The starting design is a nanobody that lies across a bacterial HicB family protein, with CDR1 and CDR2 mostly on the target's strands and CDR3 reaching over to a helix.

Target sequence: MNNTIMYKGYIGSVEFSEEDCIFFGKVLGIRSLISYEGENAKELLDDFHGAVDDYLDTCKAQGKEPEVAFKGSFNIRLSPELHKKIFVYATSNKISINKYIEETLNNSPAAKISI

Starting nanobody: QVQLVETGGGLVQPGGSLRLSCTASGFKFIAGILNWVRQAPGKGLEWLSGIELLEGTTYYADSVKGRFTISRDNAKNTLYLQMNSLQPDDTAVYFCAKSYSFITDGSVQIGFLHYWGQGTQVTVSS

In silico complex, binder last:
């Protein structure tokens, strides 16, 4: 079960602290740290929006490019057997491994998640 | 309402040590970044140190690295700055401040420190 929220292309986590009786989270997939908290769902979302807006304003004021979390490029590690099978299949069908992987993933359950 | 209150300032001799405290209210010590900043007489603001509350990562300006240590006690909602080997040019008003984000290259974010304490005076003098 994955509780996430999104604003201006940034995805953030949602967690609950039983000890402090509060919701909290952070923006995922970037090196810069953006965190937020709230006592209820509305406060949490407002804080998340404020935190993302503050990050973007800070980047602009400092002349820095905001990080983008999901550029479509990342490293994966596969079993040697699967790696070989994918290579042979892609080569035989005259498509790139990247194209094969993307098409296969796009037909998977993960591609049906609404964001 | 978010409030930050600094204590522990005072007069200390060169080479001495001092521990500042910052007590927070109006938020939980869960998310965001707490910072120490100082302003020497006639000077601008200088960011010194920060601690990211969610994961506990600490950051220091080069000018204080090795002499100052930031820490926290979540049960007391209190941030600390241990200052060692103090010299006269450490004389300043010291502020505790909260920010939402920290850019990973260690850049100072003073313009986006949204909540500030009133400050505590530290004087290093013979």

Numbering is sequential along each chain, with no antibody scheme, and residues are the nanobody's unless assigned to the target. All structures and binding effects here are computed estimates, which only experiments could confirm.

In CDR1, K28, A31 and G32 make backbone hydrogen bonds to target E37 and S35, while I30 rests on target D20 and F24. In CDR2, E55 forms a salt bridge with target K26. Along the helix, Y100 hydrogen-bonds to target D47, H114 hydrogen-bonds to target D54, and F112 covers target D54, D57, T58 and A61. Each mutant is built on and compared with the parent sequence, meaning the best design so far, and only an improvement replaces that parent.

I'd call Y100F a predicted loser for binding the target. The tyrosine packs against target A51 and D54 and hydrogen-bonds to target D47, whereas the phenylalanine mutant cannot be placed reliably. Since only a hydroxyl is removed, I infer that this position needs a polar group facing the acidic helix.

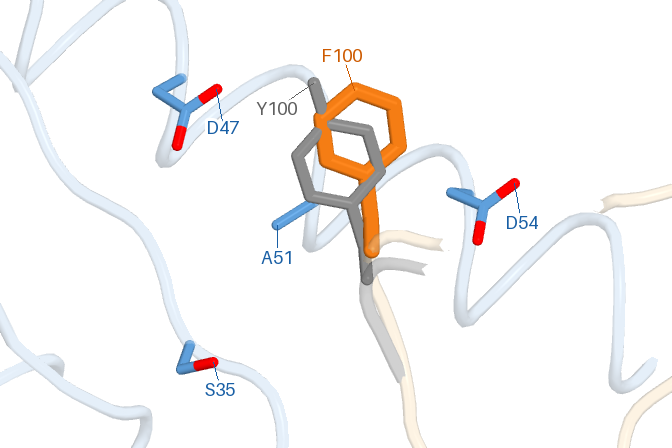
Y100F beside target D47, A51 and D54, with the old side chain in gray, the new one in orange and target residues in blue. Each close-up shows one of several predicted models, with close polar atoms joined by dashes; the text follows the consensus of the predictions, so the two can differ.

According to the structural model, K28S, Y100H and G111E together increase binding. H100 sits on target G50 and A51 and hydrogen-bonds to target D54 in place of D47. S28 loosens the hold that lysine had on target I22 and E37, and position 111 makes no lasting contact either way. Elsewhere, K98 gains a salt bridge to target E37. I can't credit any one substitution, and all three enter the parent sequence.

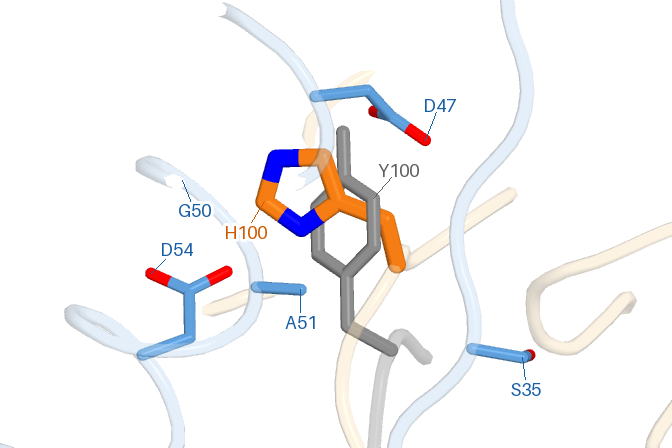
Y100H with target D47, G50, A51 and D54.

For predicted binding, the combination of G32T, S101M and D105S is very harmful. In the parent, the G32 backbone bonds to target S35, while S101 and D105 contribute little direct contact. The mutant has no dependable pose to inspect. A branched threonine might crowd the strand where glycine fits, but that is a guess.

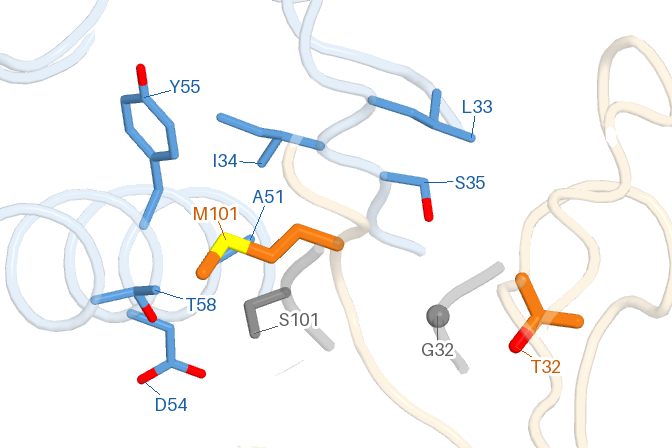
S101M and G32T near target L33, I34, S35 and Y55.

I'd call F102V, T104P and F112A together about neutral for predicted binding. Both phenylalanines give up most or all of their helix packing, and proline loses the threonine's hydrogen bond to target Q62. In return, V102 pairs its backbone with that of target L33, and Q109 settles on target T58. These changes may offset each other, and the parent sequence stays.

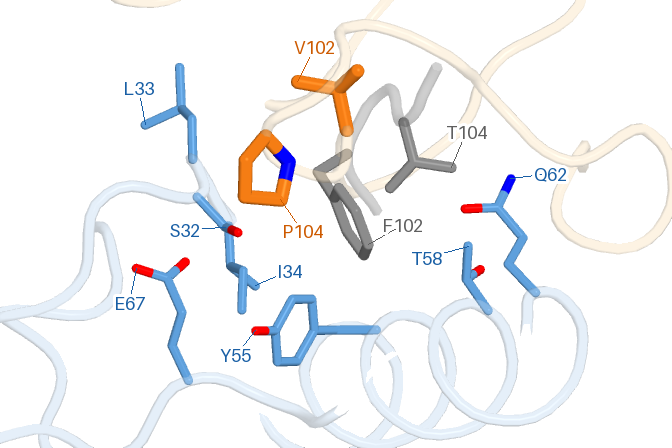
F102V and T104P with target S32, L33, Y55, T58 and Q62.

The model has E52D, E55S and F102R decreasing binding. D52 still touches target L33, but the shorter acid loses the hydrogen bond to target S35, and S55 loses the salt bridge to target K26. R102 trades packing on target Y55 and T58 for a backbone bond to target L33. Any of these losses could be responsible.

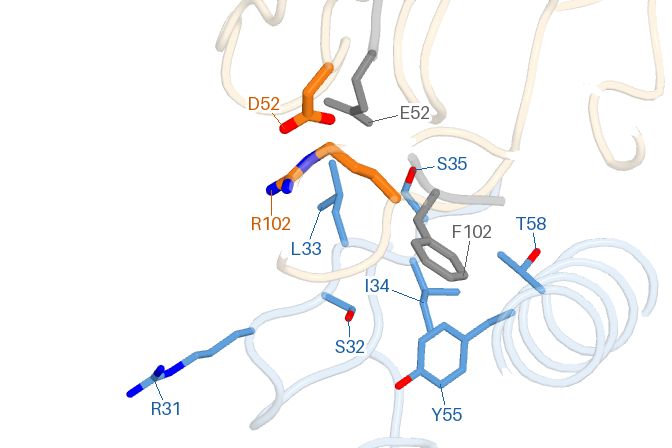
F102R and E52D with target L33, S35, Y55 and T58.

For binding, F102S, F112Y and H114R together are predicted to be harmful. Y112 stays on the helix and adds a hydrogen bond to the backbone of target D57. However, S102 only grazes the target, and R114 loses the histidine's hydrogen bond to target D54. A positive charge near that aspartate apparently does not guarantee a salt bridge.

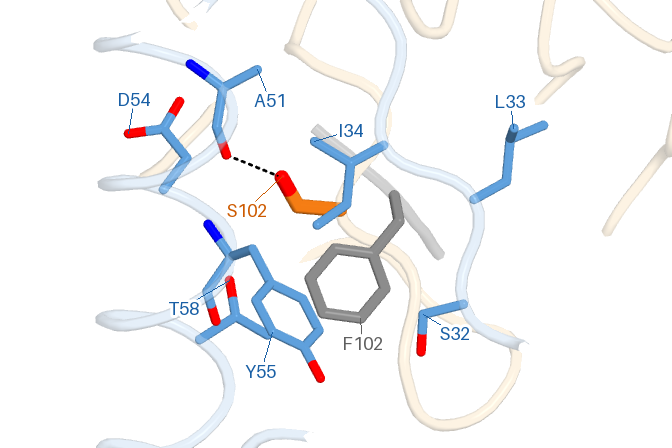
F102S beside target L33, Y55 and T58.

I'd rate S28H, S101H and T104H a losing set for modelled binding. H28 gains hydrogen bonds to target E37 and E39, and H101 packs against target I34, D54 and Y55, where serine had no stable contact. But H104 leaves target T58 and Q62 for target R31, and both I30 and K98 lose their bonds to target E37. The new contacts seem to come at the expense of established ones.

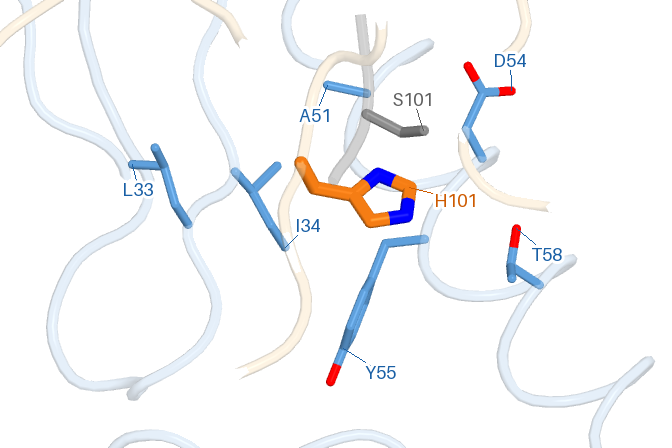
S101H among target I34, D54 and Y55.

According to the model, T104A decreases binding. Threonine rests on target T58 and hydrogen-bonds to target Q62, while alanine merely brushes target S32. D105 and Q109 pick up some packing, but not enough to compensate. As a lone substitution, this suggests that the threonine helps hold CDR3 against the end of the helix.

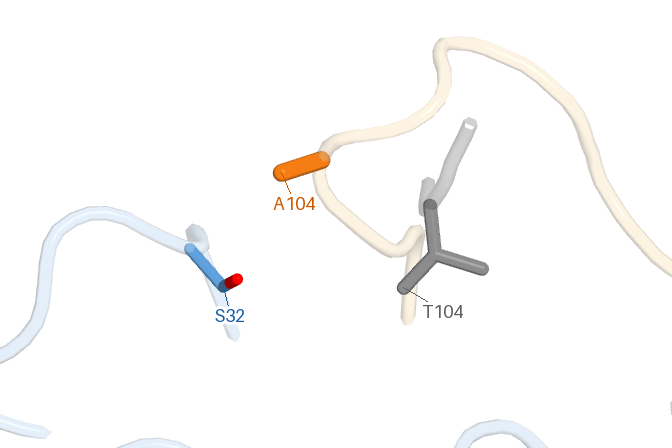
T104A near target S32, with the old binder laid onto the new pose.

For expected binding, F102Y with D105H is detrimental. H105 packs against target K64, which the aspartate hardly reached. Y102, though, exchanges its ring contacts with target Y55 and T58 for a backbone bond to target L33, and T104 loses its hydrogen bond to target Q62. I suspect the loop is less well seated on the helix.

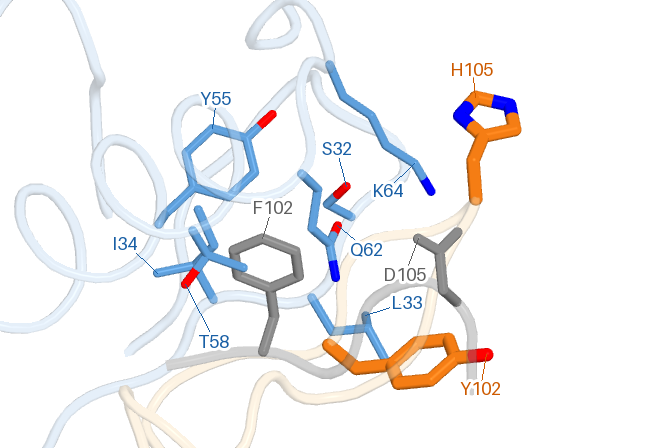
F102Y and D105H with target L33, Y55, T58, Q62 and K64.

I'd call S101F a loser for predicted binding. Locally it looks attractive, since a serine with no lasting contact becomes a ring lying on target I34, D54, Y55 and T58. However, F102 comes off target Y55 and T58, and T104 no longer bonds to target Q62. Filling this patch from position 101 seems to displace the neighbors.

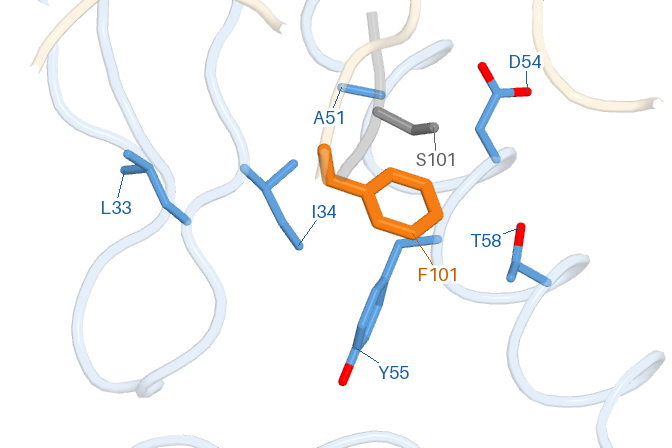
S101F among target I34, D54, Y55 and T58.

In the structural model, E55F weakens binding. Phenylalanine keeps the contact with target L33 but cannot form the glutamate's salt bridge to target K26, and F102 also slips off target Y55. The likely cost is a charge pair given up with no new contact in exchange.

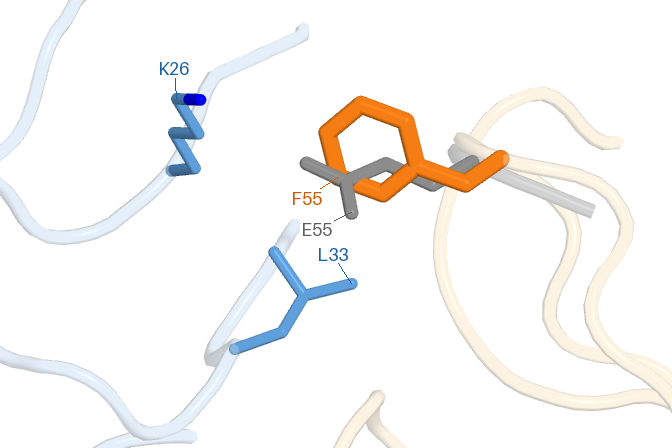
E55F beside target K26 and L33.

For computed binding, E55Y with H100Y is harmful. Y55 packs against target K26 and hydrogen-bonds to it, but the charge pairing is gone. Y100 returns to its original bond with target D47, giving up the histidine's bond to target D54, and the K98 salt bridge to target E37 disappears. This fits a preference for histidine at 100, though the change at 55 could explain it equally well.

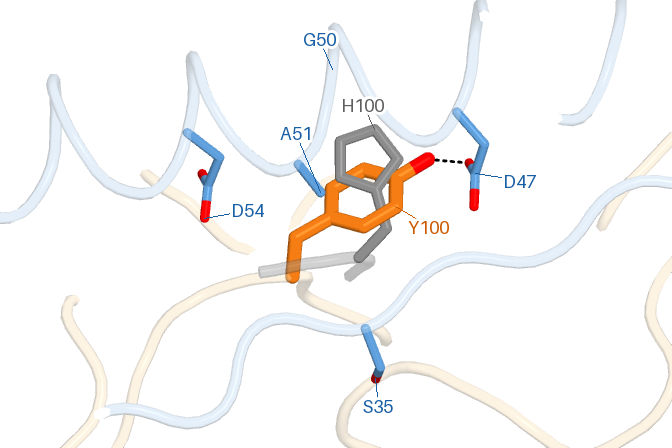
H100Y with target D47, G50, A51 and D54.

I'd put F102Y alone down as a predicted loser. The phenylalanine lies on target Y55 and T58, while the tyrosine only skims target S32 and L33, and I30 loses contact with target D20. The added hydroxyl may be hard to accommodate against the helix. Still, valine appeared here in a neutral combination, so the ring isn't indispensable in every setting.

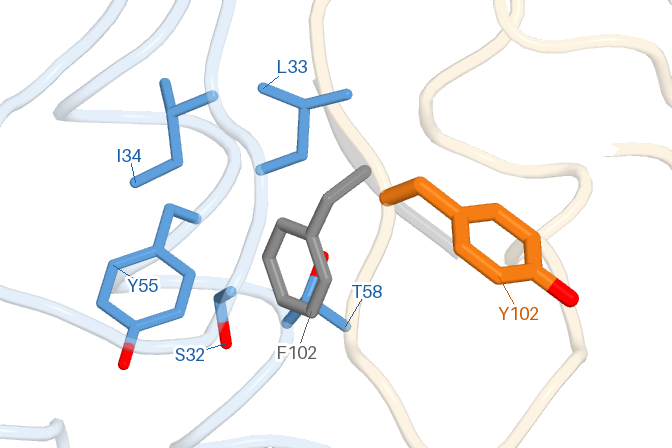
F102Y near target S32, L33, Y55 and T58.

According to the model, F27M, A31I and T104L together reduce binding. Position 27 stays marginal. A31 fits closely along target S35, Y36 and E37, whereas isoleucine shifts toward target F24 and K26, and the backbone bonds from positions 30 to 32 are lost. Bulk at 31 plausibly pries CDR1 off the strand, although L104 also loses the hydrogen bond to target Q62.

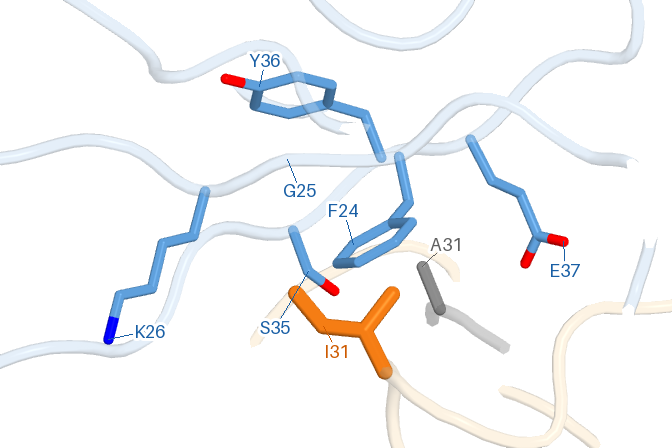
A31I with target F24, K26, S35, Y36 and E37.

For predicted binding, E52W with E55F is severely harmful. Both glutamates touch target L33 in the parent, with E52 bonding to target S35 and E55 pairing with target K26. With two large aromatics in their place, no convincing pose emerges. The drop exceeds that of E55F alone, which suggests that tryptophan adds damage, perhaps by crowding the strand.

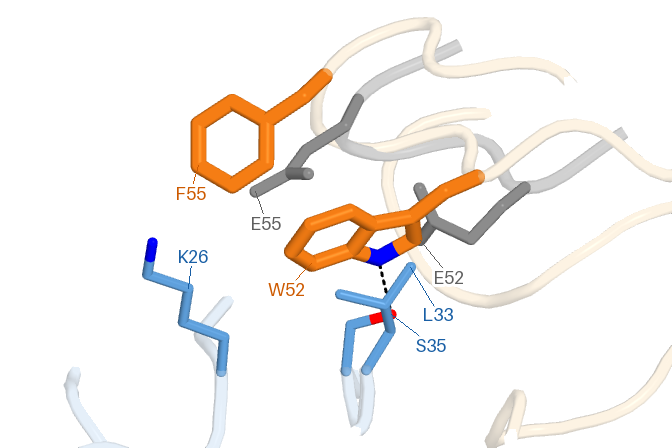
E52W and E55F with target K26, L33 and S35.

I'd call S101D with F112H a predicted winner for binding the target. Unlike the serine, D101 engages the strand, touching target L33 and hydrogen-bonding to both the backbone and side chain of target S35. H112 keeps a ring on target D54 and T58 and adds a hydrogen bond to the latter. Framework K76 gains a salt bridge to target D20, while E55 loses its own to target K26, so that pair can be traded away. Compact polar groups seem to suit both sites, though their contributions can't be separated. Both substitutions join the parent sequence.

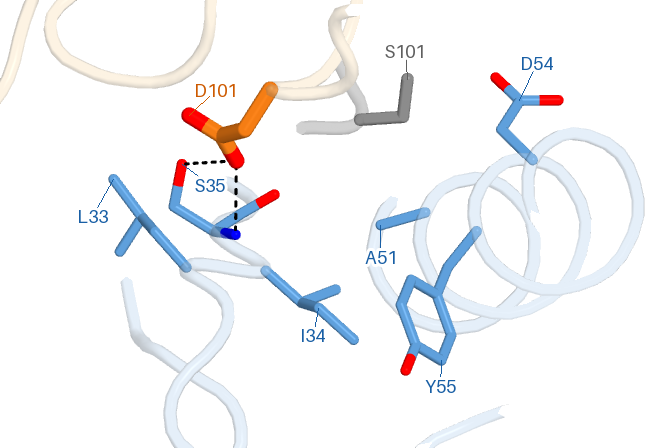
S101D beside target L33, I34 and S35.

The structural model says H114N sharply decreases binding. Histidine hydrogen-bonds to target D54, while asparagine finds no stable partner, and T104 loses its packing on target Q62. Asparagine can donate hydrogen bonds too, so I infer that the reach and geometry of the imidazole matter here.

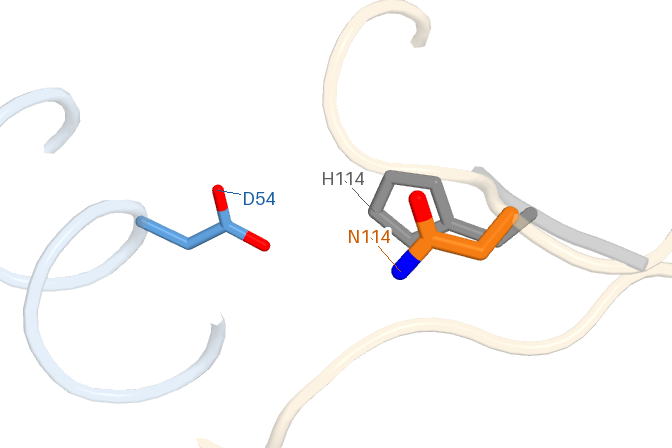
H114N with target D54.

For modelled binding, I103F is beneficial. Isoleucine scarcely reaches target Q62, whereas phenylalanine lies across target I34, D54, Y55 and T58, and L54 gains contact with target S35. These are the same residues that the ring of S101F reached in an earlier parent. The patch apparently suits an aromatic delivered from position 103, which leaves D101 free to bond to the strand. The substitution is kept.

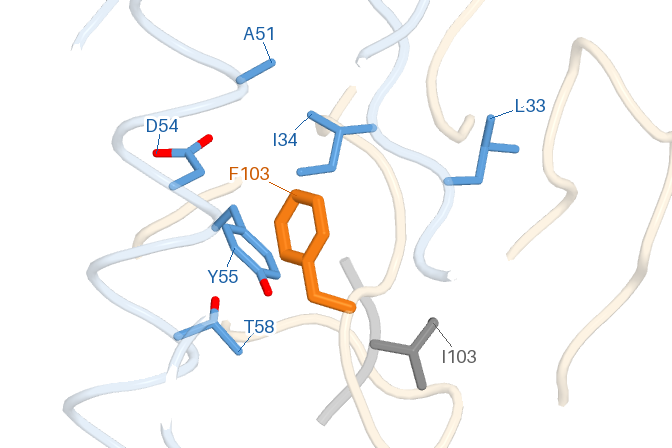
I103F among target I34, D54, Y55 and T58, with the old binder laid onto the new pose.

That mutant is the best design overall, carrying K28S, Y100H, S101D, I103F, G111E and F112H. It is predicted to bind far better than the starting nanobody, with moderate confidence in the modelled interface.

Final nanobody: QVQLVETGGGLVQPGGSLRLSCTASGFSFIAGILNWVRQAPGKGLEWLSGIELLEGTTYYADSVKGRFTISRDNAKNTLYLQMNSLQPDDTAVYFCAKSHDFFTDGSVQIEHLHYWGQGTQVTVSS

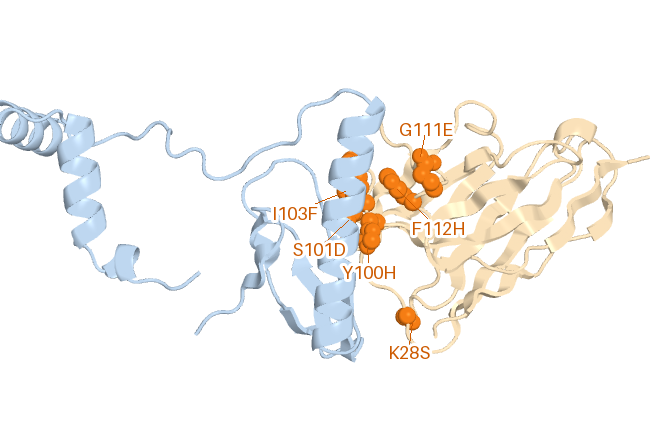
The whole final complex, with the target in pale blue, the binder in pale orange and side chains that differ from the start as orange spheres.

The predictions favor a binder that holds the target's strand and helix at once. On the strand, they favor small residues at 31 and 32, letting the CDR1 backbone bond to target S35 and E37, with glutamates kept at 52 and 55 and an aspartate at 101 facing target S35. Lysines at 76 and 98 complement target D20 and E37. On the helix, they favor rings that can hydrogen-bond: histidine at 114 most clearly, and histidines at 100 and 112, which, like D101, improved the design only in combination. Phenylalanine at 103 covers the patch between target I34 and Y55, and threonine at 104 reaches target Q62.

The predictions argue against large aromatics at 52, 55 and 101, tyrosine at 102, and probably bulk at 31 and 32. They also discourage removing the hydrogen-bonding groups at 100, 104 and 114. On this surface, added packing is expected to help mainly when the surrounding hydrogen bonds survive it.